Client: The target is a treble clef zinc finger domain-containing protein from Coprococcus, possibly just one domain of it: MLAGYNDLATTDKNLLSDWDYEQNRIQPTEVSRTSAKRAWWKCRHGHSWSMKINERTILGKGCRICEQEYLSVFPAFALSYYSHIKGLKIELGSDRVLGIPLDTYIPSEQVAIEVNSGSEDMEILKEHLCQQRGIKRIKLPMKTNETEIAYAQRIKAAFQSVHIFITSDTEEDVGTIRNVFENWRNSQ

The starting binder is a nanobody, numbered sequentially along its chain: QVQLVESGGGLVQPGGSLRLSCAASGIRLYLLLEGWYRQAPGKQRELVARSLSDGTTDYADSVKGRFTISRDNDKSTVYLQMNSLKPEDTAVYYCNIFGVSRGKLNPAYSWGQGTQVTVSS

Backbone model:
Amino acid sequence: MLAGYNDLATTDKNLLSDWDYEQNRIQPTEVSRTSAKRAWWKCRHGHSWSMKINERTILGKGCRICEQEYLSVFPAFALSYYSHIKGLKIELGSDRVLGIPLDTYIPSEQVAIEVNSGSEDMEILKEHLCQQRGIKRIKLPMKTNETEIAYAQRIKAAFQSVHIFITSDTEEDVGTIRNVFENWRNSQ
Amino acid sequence: QVQLVESGGGLVQPGGSLRLSCAASGIRLYLLLEGWYRQAPGKQRELVARSLSDGTTDYADSVKGRFTISRDNDKSTVYLQMNSLKPEDTAVYYCNIFGVSRGKLNPAYSWGQGTQVTVSS
Repeated sequence: MLAGYNDLATTDKNLLSDWDYEQNRIQPTEVSRTSAKRAWWKCRHGHSWSMKINERTILGKGCRICEQEYLSVFPAFALSYYSHIKGLKIELGSDRVLGIPLDTYIPSEQVAIEVNSGSEDMEILKEHLCQQRGIKRIKLPMKTNETEIAYAQRIKAAFQSVHIFITSDTEEDVGTIRNVFENWRNSQ
Repeated sequence: QVQLVESGGGLVQPGGSLRLSCAASGIRLYLLLEGWYRQAPGKQRELVARSLSDGTTDYADSVKGRFTISRDNDKSTVYLQMNSLKPEDTAVYYCNIFGVSRGKLNPAYSWGQGTQVTVSS
């Protein structure tokens, strides 16, 4: 490994802002991008973590805390995104039809899509009120360890069940949704 | 719930211009996805222009080169500049916004009530 030639500081300059110079004894000039050595990283939001160099460079992994924050809101972002590209009228968090909020309501289809769960009593009440009004309630929480692509496919299936067909490429959709979220996060 | 107020529609001669505005009221939003749709009498609503916060834009073929979508996040406002207007552009124009509250990850999605654009000789 030769500094200034094939070292991390030369090949992956964009990662140097995350290098924790205070915790690492090894410098970015002393390792290659393919190294399996663990390094300390610190993201722009102040989260610190340990990760192999090649997981950053080859696998593109980042801050786990930032990732979990993103995944916790991915369902709402994805639903809004697909509603937007289809020009679909939806109501987010509206209490108009039940007197209590529904996560996402599609008036044209009388369908509620809910990605969060409340207390047991609230779930019973929502189910009762929806049944009374002829509203189909689709519960669509993101599963533990489910990928964004797999979840987005479940969203598309939910829309298909009410005759809304989304033909866009799911991998491209997920990439766009992440870019939209990152633009918001970077503006905070 | 966010309310959108559209303005800038009206009657114009062919070849003229109009600038539509769509402002979110009640809550300051960072705009993530925004679009303009139109619906002529007896026709289905169609996409006119769409913009995402990453700079991606998409226009209907019939308006490319004539219409420009833009936004002002400080005012939570979306614009549609319409140039070289034709009679076939006559429709009610609706804005649609997806955004997030400033300082809190709380999504908002809303449609405007529409503004009439009429292009007649």

Consultant: Every structure and effect here comes from computational prediction, and none has been confirmed by experiment.

Client: What happens with L33R and Y109F together?

Consultant: The binder's Leu33, in CDR1, rests against the target's Tyr81 and His84. Its Tyr109, in CDR3, hydrogen-bonds to the backbone of target Ser83 and Leu88 and contacts Ser83, His84, Ile90 and Leu92. Predicted binding is reduced, so the starting design remains our reference, the best so far. The mutant has no reliable placement. Burying a charge or removing the tyrosine hydroxyl could each be responsible.

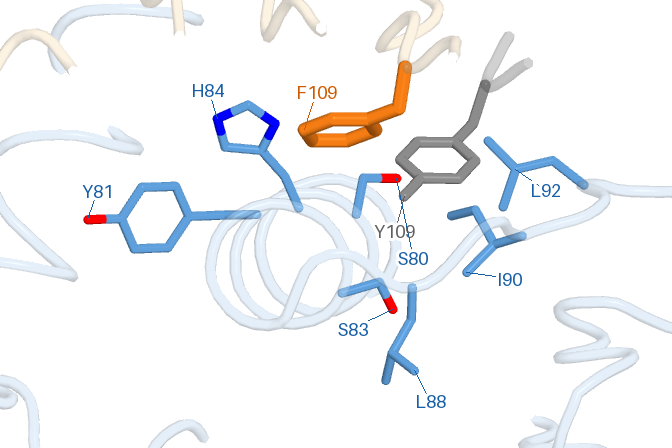
Y109F near target Ser83, His84 and Leu88, with the old side chain gray, the new one orange and target residues blue. The close-ups each come from a single predicted structure, whose polar contacts are dashed; the discussion ignores those that don't recur across predictions.

Client: And L32K with L52V?

Consultant: Binder Leu32, in CDR1, sits against target Phe77, Val180 and Trp184, while Leu52 in CDR2 touches Val180. This mutant ranks lower and is dropped. Its pose is uncertain. Lysine seems ill suited to such a hydrophobic patch, though the shorter valine may contribute.

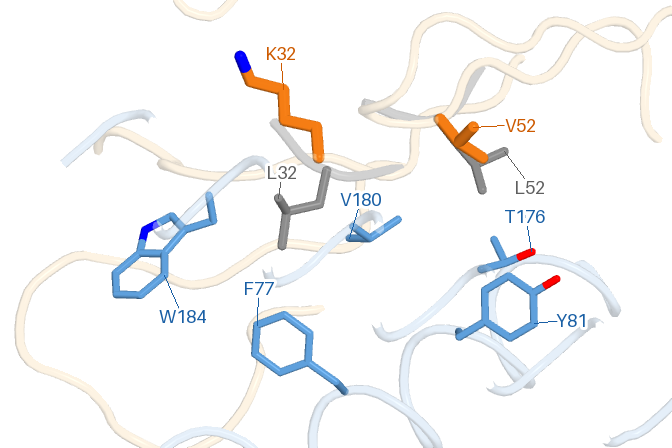
L32K and L52V laid onto the earlier pose, near target Phe77, Val180 and Trp184.

Client: What about L105R and P107F, both in CDR3?

Consultant: Leu105 lies on the target's Val73, Phe77, Phe181 and Trp184, whereas Pro107 only grazes Ala76, Phe77 and Leu92. Predicted binding is improved, making this the reference. Phe107 now covers target Val73, Ala76 and Phe77, while Arg105 just brushes Trp184 and Gln188. Some contacts disappear, including the hydrogen bond from binder Gly103 to target Gln188. The ring plausibly takes over the hydrophobic role of the leucine, but the two effects cannot be separated.

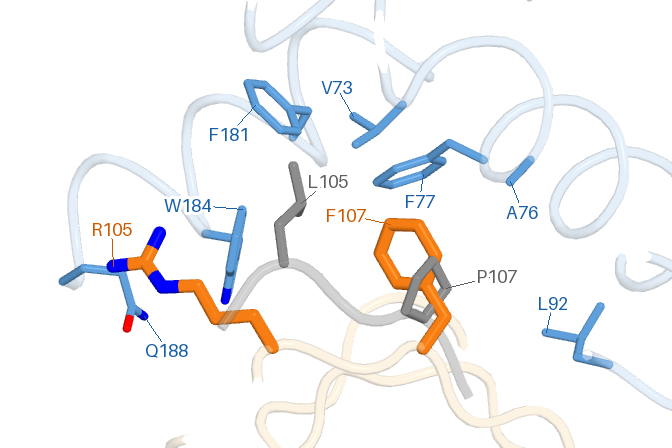
L105R and P107F with target Val73, Ala76, Phe77 and Trp184.

Client: How does S53V fare?

Consultant: Ser53, in CDR2, hydrogen-bonds through its backbone to the target's Asn183. The mutant ranks far lower, with no dependable pose, so serine stays. Valine has the same backbone groups, but its branched side chain may crowd the site or alter the loop's shape.

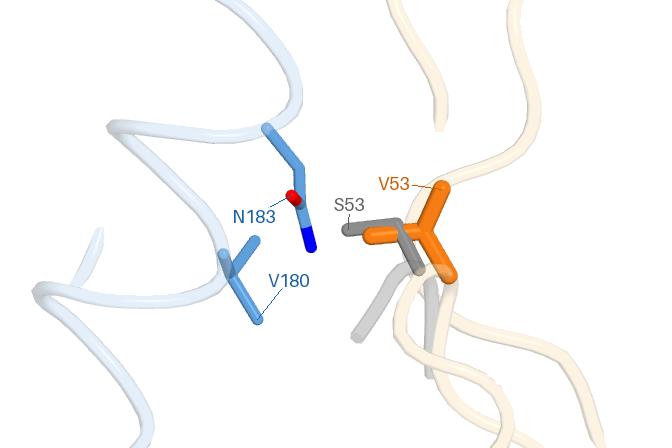
S53V beside target Val180 and Asn183.

Client: Suppose we take Y109I.

Consultant: Binder Tyr109 bridges the target's helix at Ser83 and His84 and the following loop, combining backbone hydrogen bonds with ring contacts. Predicted binding is greatly reduced, and the reference stands. No convincing complex emerges. Isoleucine is hydrophobic, but it lacks the flat ring and hydroxyl that this site probably needs.

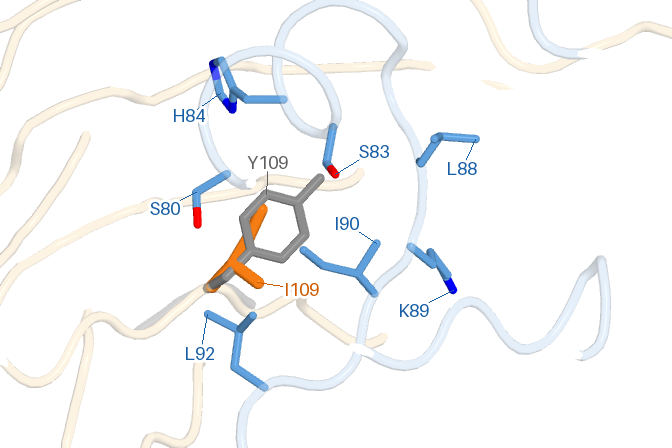
Y109I among target Ser83, His84, Leu88, Ile90 and Leu92.

Client: What does S53D do?

Consultant: It replaces the same CDR2 serine whose backbone bonds to target Asn183. This mutant also ranks far lower and is set aside. Its placement is unreliable. Since both a charged and a hydrophobic replacement fare poorly, serine's small size may be what matters.

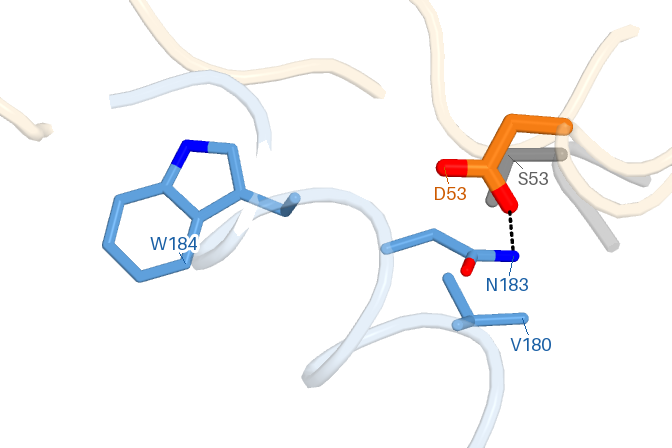
S53D near target Val180, Asn183 and Trp184.

Client: How about E34S with S101P?

Consultant: Glu34, in CDR1, scarcely reaches the target's His84, and Ser101 in CDR3 has no consistent target contact. The pair ranks higher and becomes the reference. Ser34 and Pro101 make no more contact than before, although binder Tyr30 gains a hydrogen bond to the backbone of target Asn183. Removing a charge near the interface or stiffening CDR3 could help, but the direct contacts do not explain the gain.

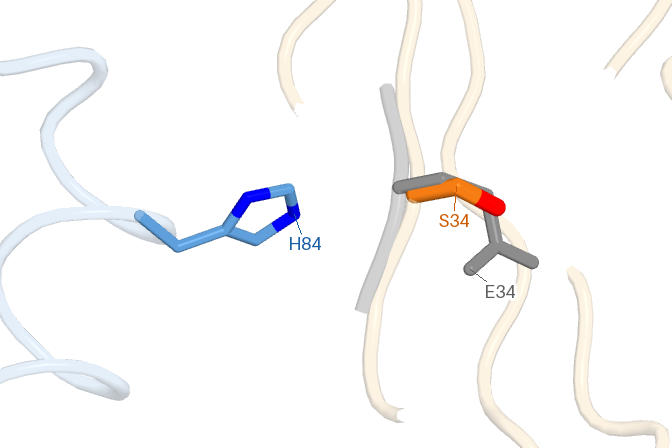
E34S beside target His84.

Client: And F98Y combined with Y109D?

Consultant: In CDR3, Phe98 lies against target Phe77 and Ser80, and Tyr109 now bonds to the backbone of Ser83, His84 and Leu88. Predicted binding is sharply reduced, so neither mutation is kept. Tyr98 retains the old partners. Asp109 bonds to His84 and still touches Ile90 and Leu92, but the backbone bonds vanish, and binder Phe107 loses target Ala76 and Phe77. Losing Tyr109 is the likelier cause, given the result with isoleucine, though Tyr98 may share the blame.

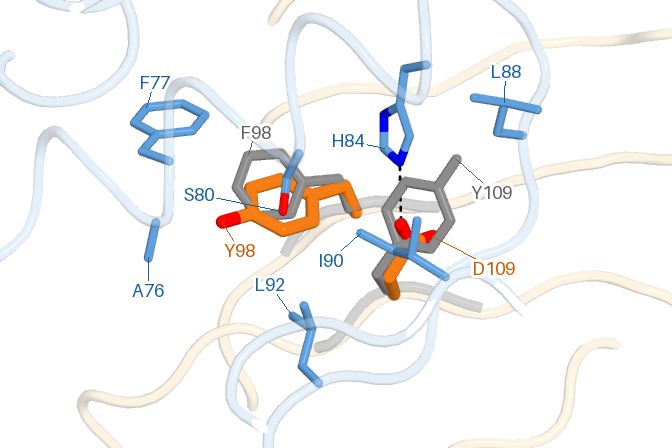
F98Y and Y109D with target Phe77, Ser80, His84, Ile90 and Leu92.

Client: What comes of L52I?

Consultant: Leu52, in CDR2, leans on the target's Val180. With isoleucine, predicted binding is improved, and this is the new reference. Ile52 contacts Thr176 instead, a turn earlier on the same target helix. Binder Arg50 regains a hydrogen bond to the backbone of target Ile85, and binder Phe98 reaches target Tyr81. Moving the branch point keeps the size and hydrophobicity, and may let the neighbouring residues settle better.

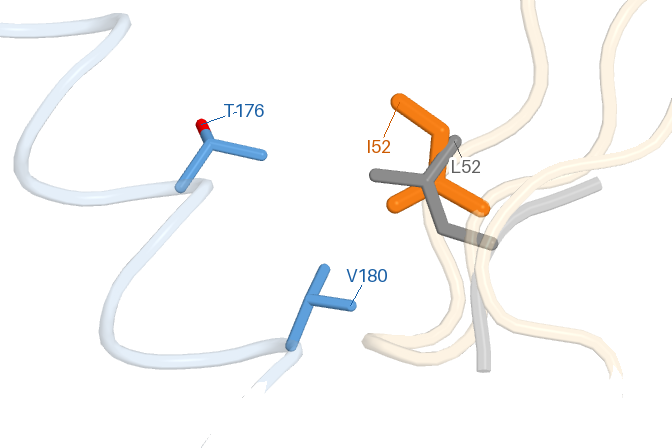
L52I with target Thr176 and Val180.

Client: What about K104S and A108I?

Consultant: Both are in CDR3, where Lys104 skims target Trp184 and Ala108 skims Leu92. Predicted binding is essentially unchanged, and we keep the reference. The replacements stay just as peripheral, which probably explains why. Binder Ser53 loses its backbone bond to target Asn183 at no evident cost, so that bond alone may not account for serine's value.

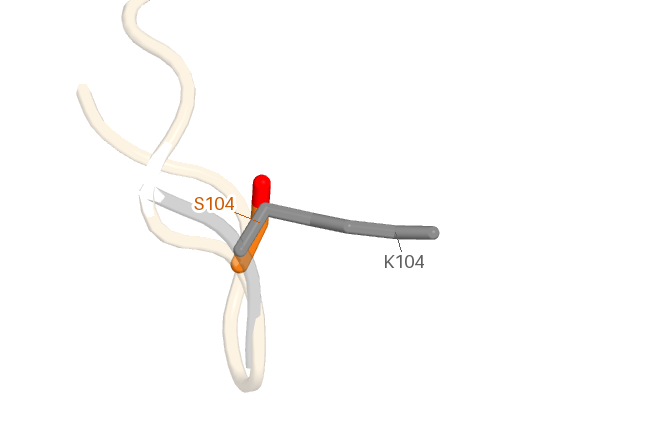
K104S, with no target residue close enough to be drawn.

Client: How do G99A and V100G work out?

Consultant: In CDR3, Gly99 makes no lasting target contact, while Val100 rests on the target's Trp184. The mutant ranks much lower and is discarded. Ala99 adds no contact, and Gly100 hardly reaches Trp184. Binder Phe107 picks up that tryptophan but loses Ala76, and binder Asn96 and Phe98 lose packing against target His84 and Tyr81. Less hydrophobic cover or a reshaped loop could be the reason.

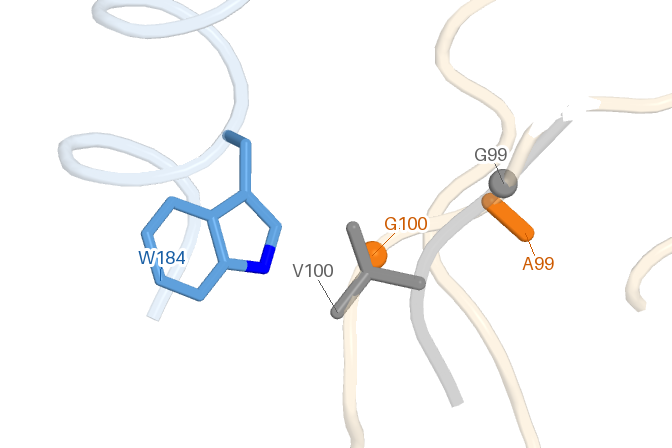
G99A and V100G near target Trp184.

Client: What if S53V is paired with K104S?

Consultant: Binder Ser53 has its backbone bond to target Asn183, and Lys104 lightly touches Trp184. Predicted binding is heavily reduced, leaving the reference in place. Val53 presses against Val180 and Asn183, and Ser104 has no steady partner. Binder Arg50 and Asn96 stop packing against target His84, and binder Phe98 leaves Tyr81. The valine may be nudging the nanobody away from that helix.

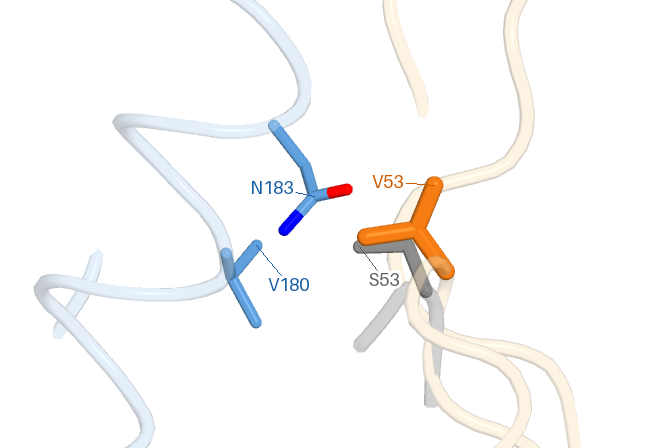
S53V next to target Val180 and Asn183.

Client: And L33Q with K104H?

Consultant: Binder Leu33 nestles against target Tyr81 and His84, while Lys104 is at the fringe of Trp184. This one ranks far lower and is not kept. The nanobody adopts a different pose, with Gln33 on target Leu92 and His104 just reaching Val73. Both mutants that make position 33 polar rank lower, suggesting a need for hydrophobic packing, though each carries a second mutation.

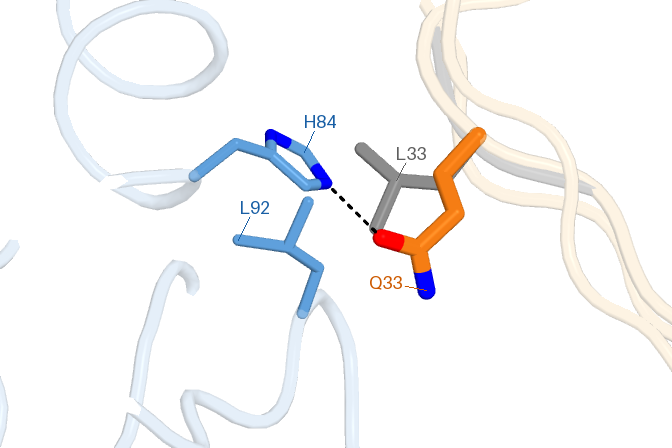
L33Q, with the old binder laid onto the new pose, near target His84 and Leu92.

Client: What does S53V do alone on the present reference?

Consultant: The serine's contact is still its backbone bond to target Asn183. Predicted binding is reduced, and serine is retained. Val53 again meets Val180 and Asn183, and binder Tyr30 and Asp54 gain hydrogen bonds to target Asn183 and Asn179. However, binder Asn96 and Phe98 again lose packing against His84 and Tyr81. Gains on one target helix apparently cannot repay losses on the other.

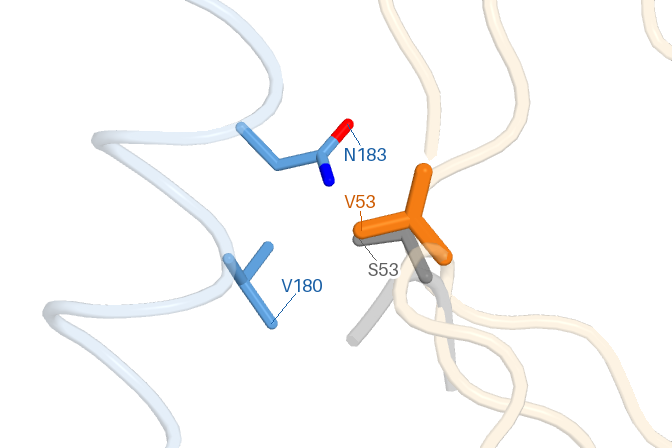
S53V with target Val180 and Asn183.

Client: And K104S alone?

Consultant: Binder Lys104 has only its glancing contact with target Trp184. Predicted binding is about the same, so the reference holds. Ser104 is equally marginal, and the like charges of binder Arg45 and target Lys89 move apart without clear benefit. This points to valine as the main liability in the earlier pairing.

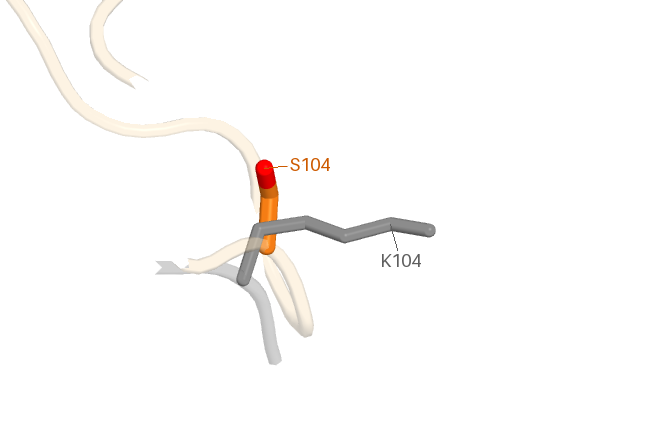
K104S, with no target residue near enough to show.

Client: What is the effect of F107V?

Consultant: The CDR3 ring lies across the target's Ala76 and Phe77. The mutant ranks lower, so phenylalanine stays. Val107 touches Phe77 and Leu92 but misses Ala76, and binder Leu32 loses target Trp184. A broad aromatic side chain probably fills this surface better than a small branched one.

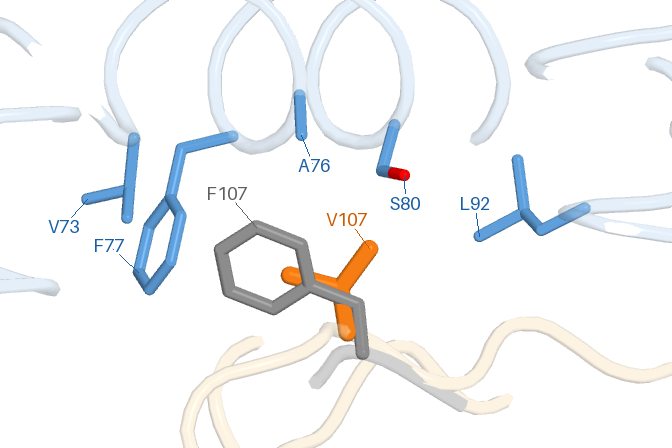
F107V near target Ala76, Phe77 and Leu92.

Client: Which design is best overall?

Consultant: The one carrying E34S, L52I, S101P, L105R and P107F. It ranks far higher than the start and has a confidently predicted interface: QVQLVESGGGLVQPGGSLRLSCAASGIRLYLLLSGWYRQAPGKQRELVARSISDGTTDYADSVKGRFTISRDNDKSTVYLQMNSLKPEDTAVYYCNIFGVPRGKRNFAYSWGQGTQVTVSS

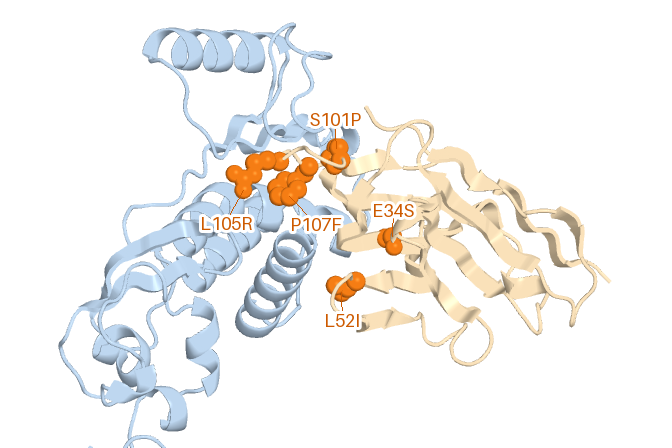
The final complex, with the target pale blue, the binder pale orange and the side chains that differ from the start as orange spheres.

Client: So what does this target want from a binder?

Consultant: The predictions favor hydrophobic cover over two target helices, with hydrogen bonds where the first runs into a loop. Binder Tyr109 supplies both a ring and bonds to the backbone of target Ser83, His84 and Leu88. Binder Tyr37, Arg50, Asn96 and Trp111 add bonds in that region, though none was varied.

Around target Ala76, Phe77 and Tyr81, the favored binder side chains are aromatic Phe98 and Phe107 and aliphatic Leu32 and Leu33. On the other helix, binder Tyr30, Leu32 and Val100 cover Trp184, Ile52 suits Thr176, and a small serine at 53 suits Asn183. Binder Arg105 ends up in a salt bridge with target Glu69, of unknown individual worth, while position 104 tolerates serine.

The predictions argue against replacing Tyr109, enlarging Ser53 or shrinking Phe107. On the weaker evidence of paired mutations, they also discourage polar residues at 32 or 33 and disturbing Gly99 and Val100.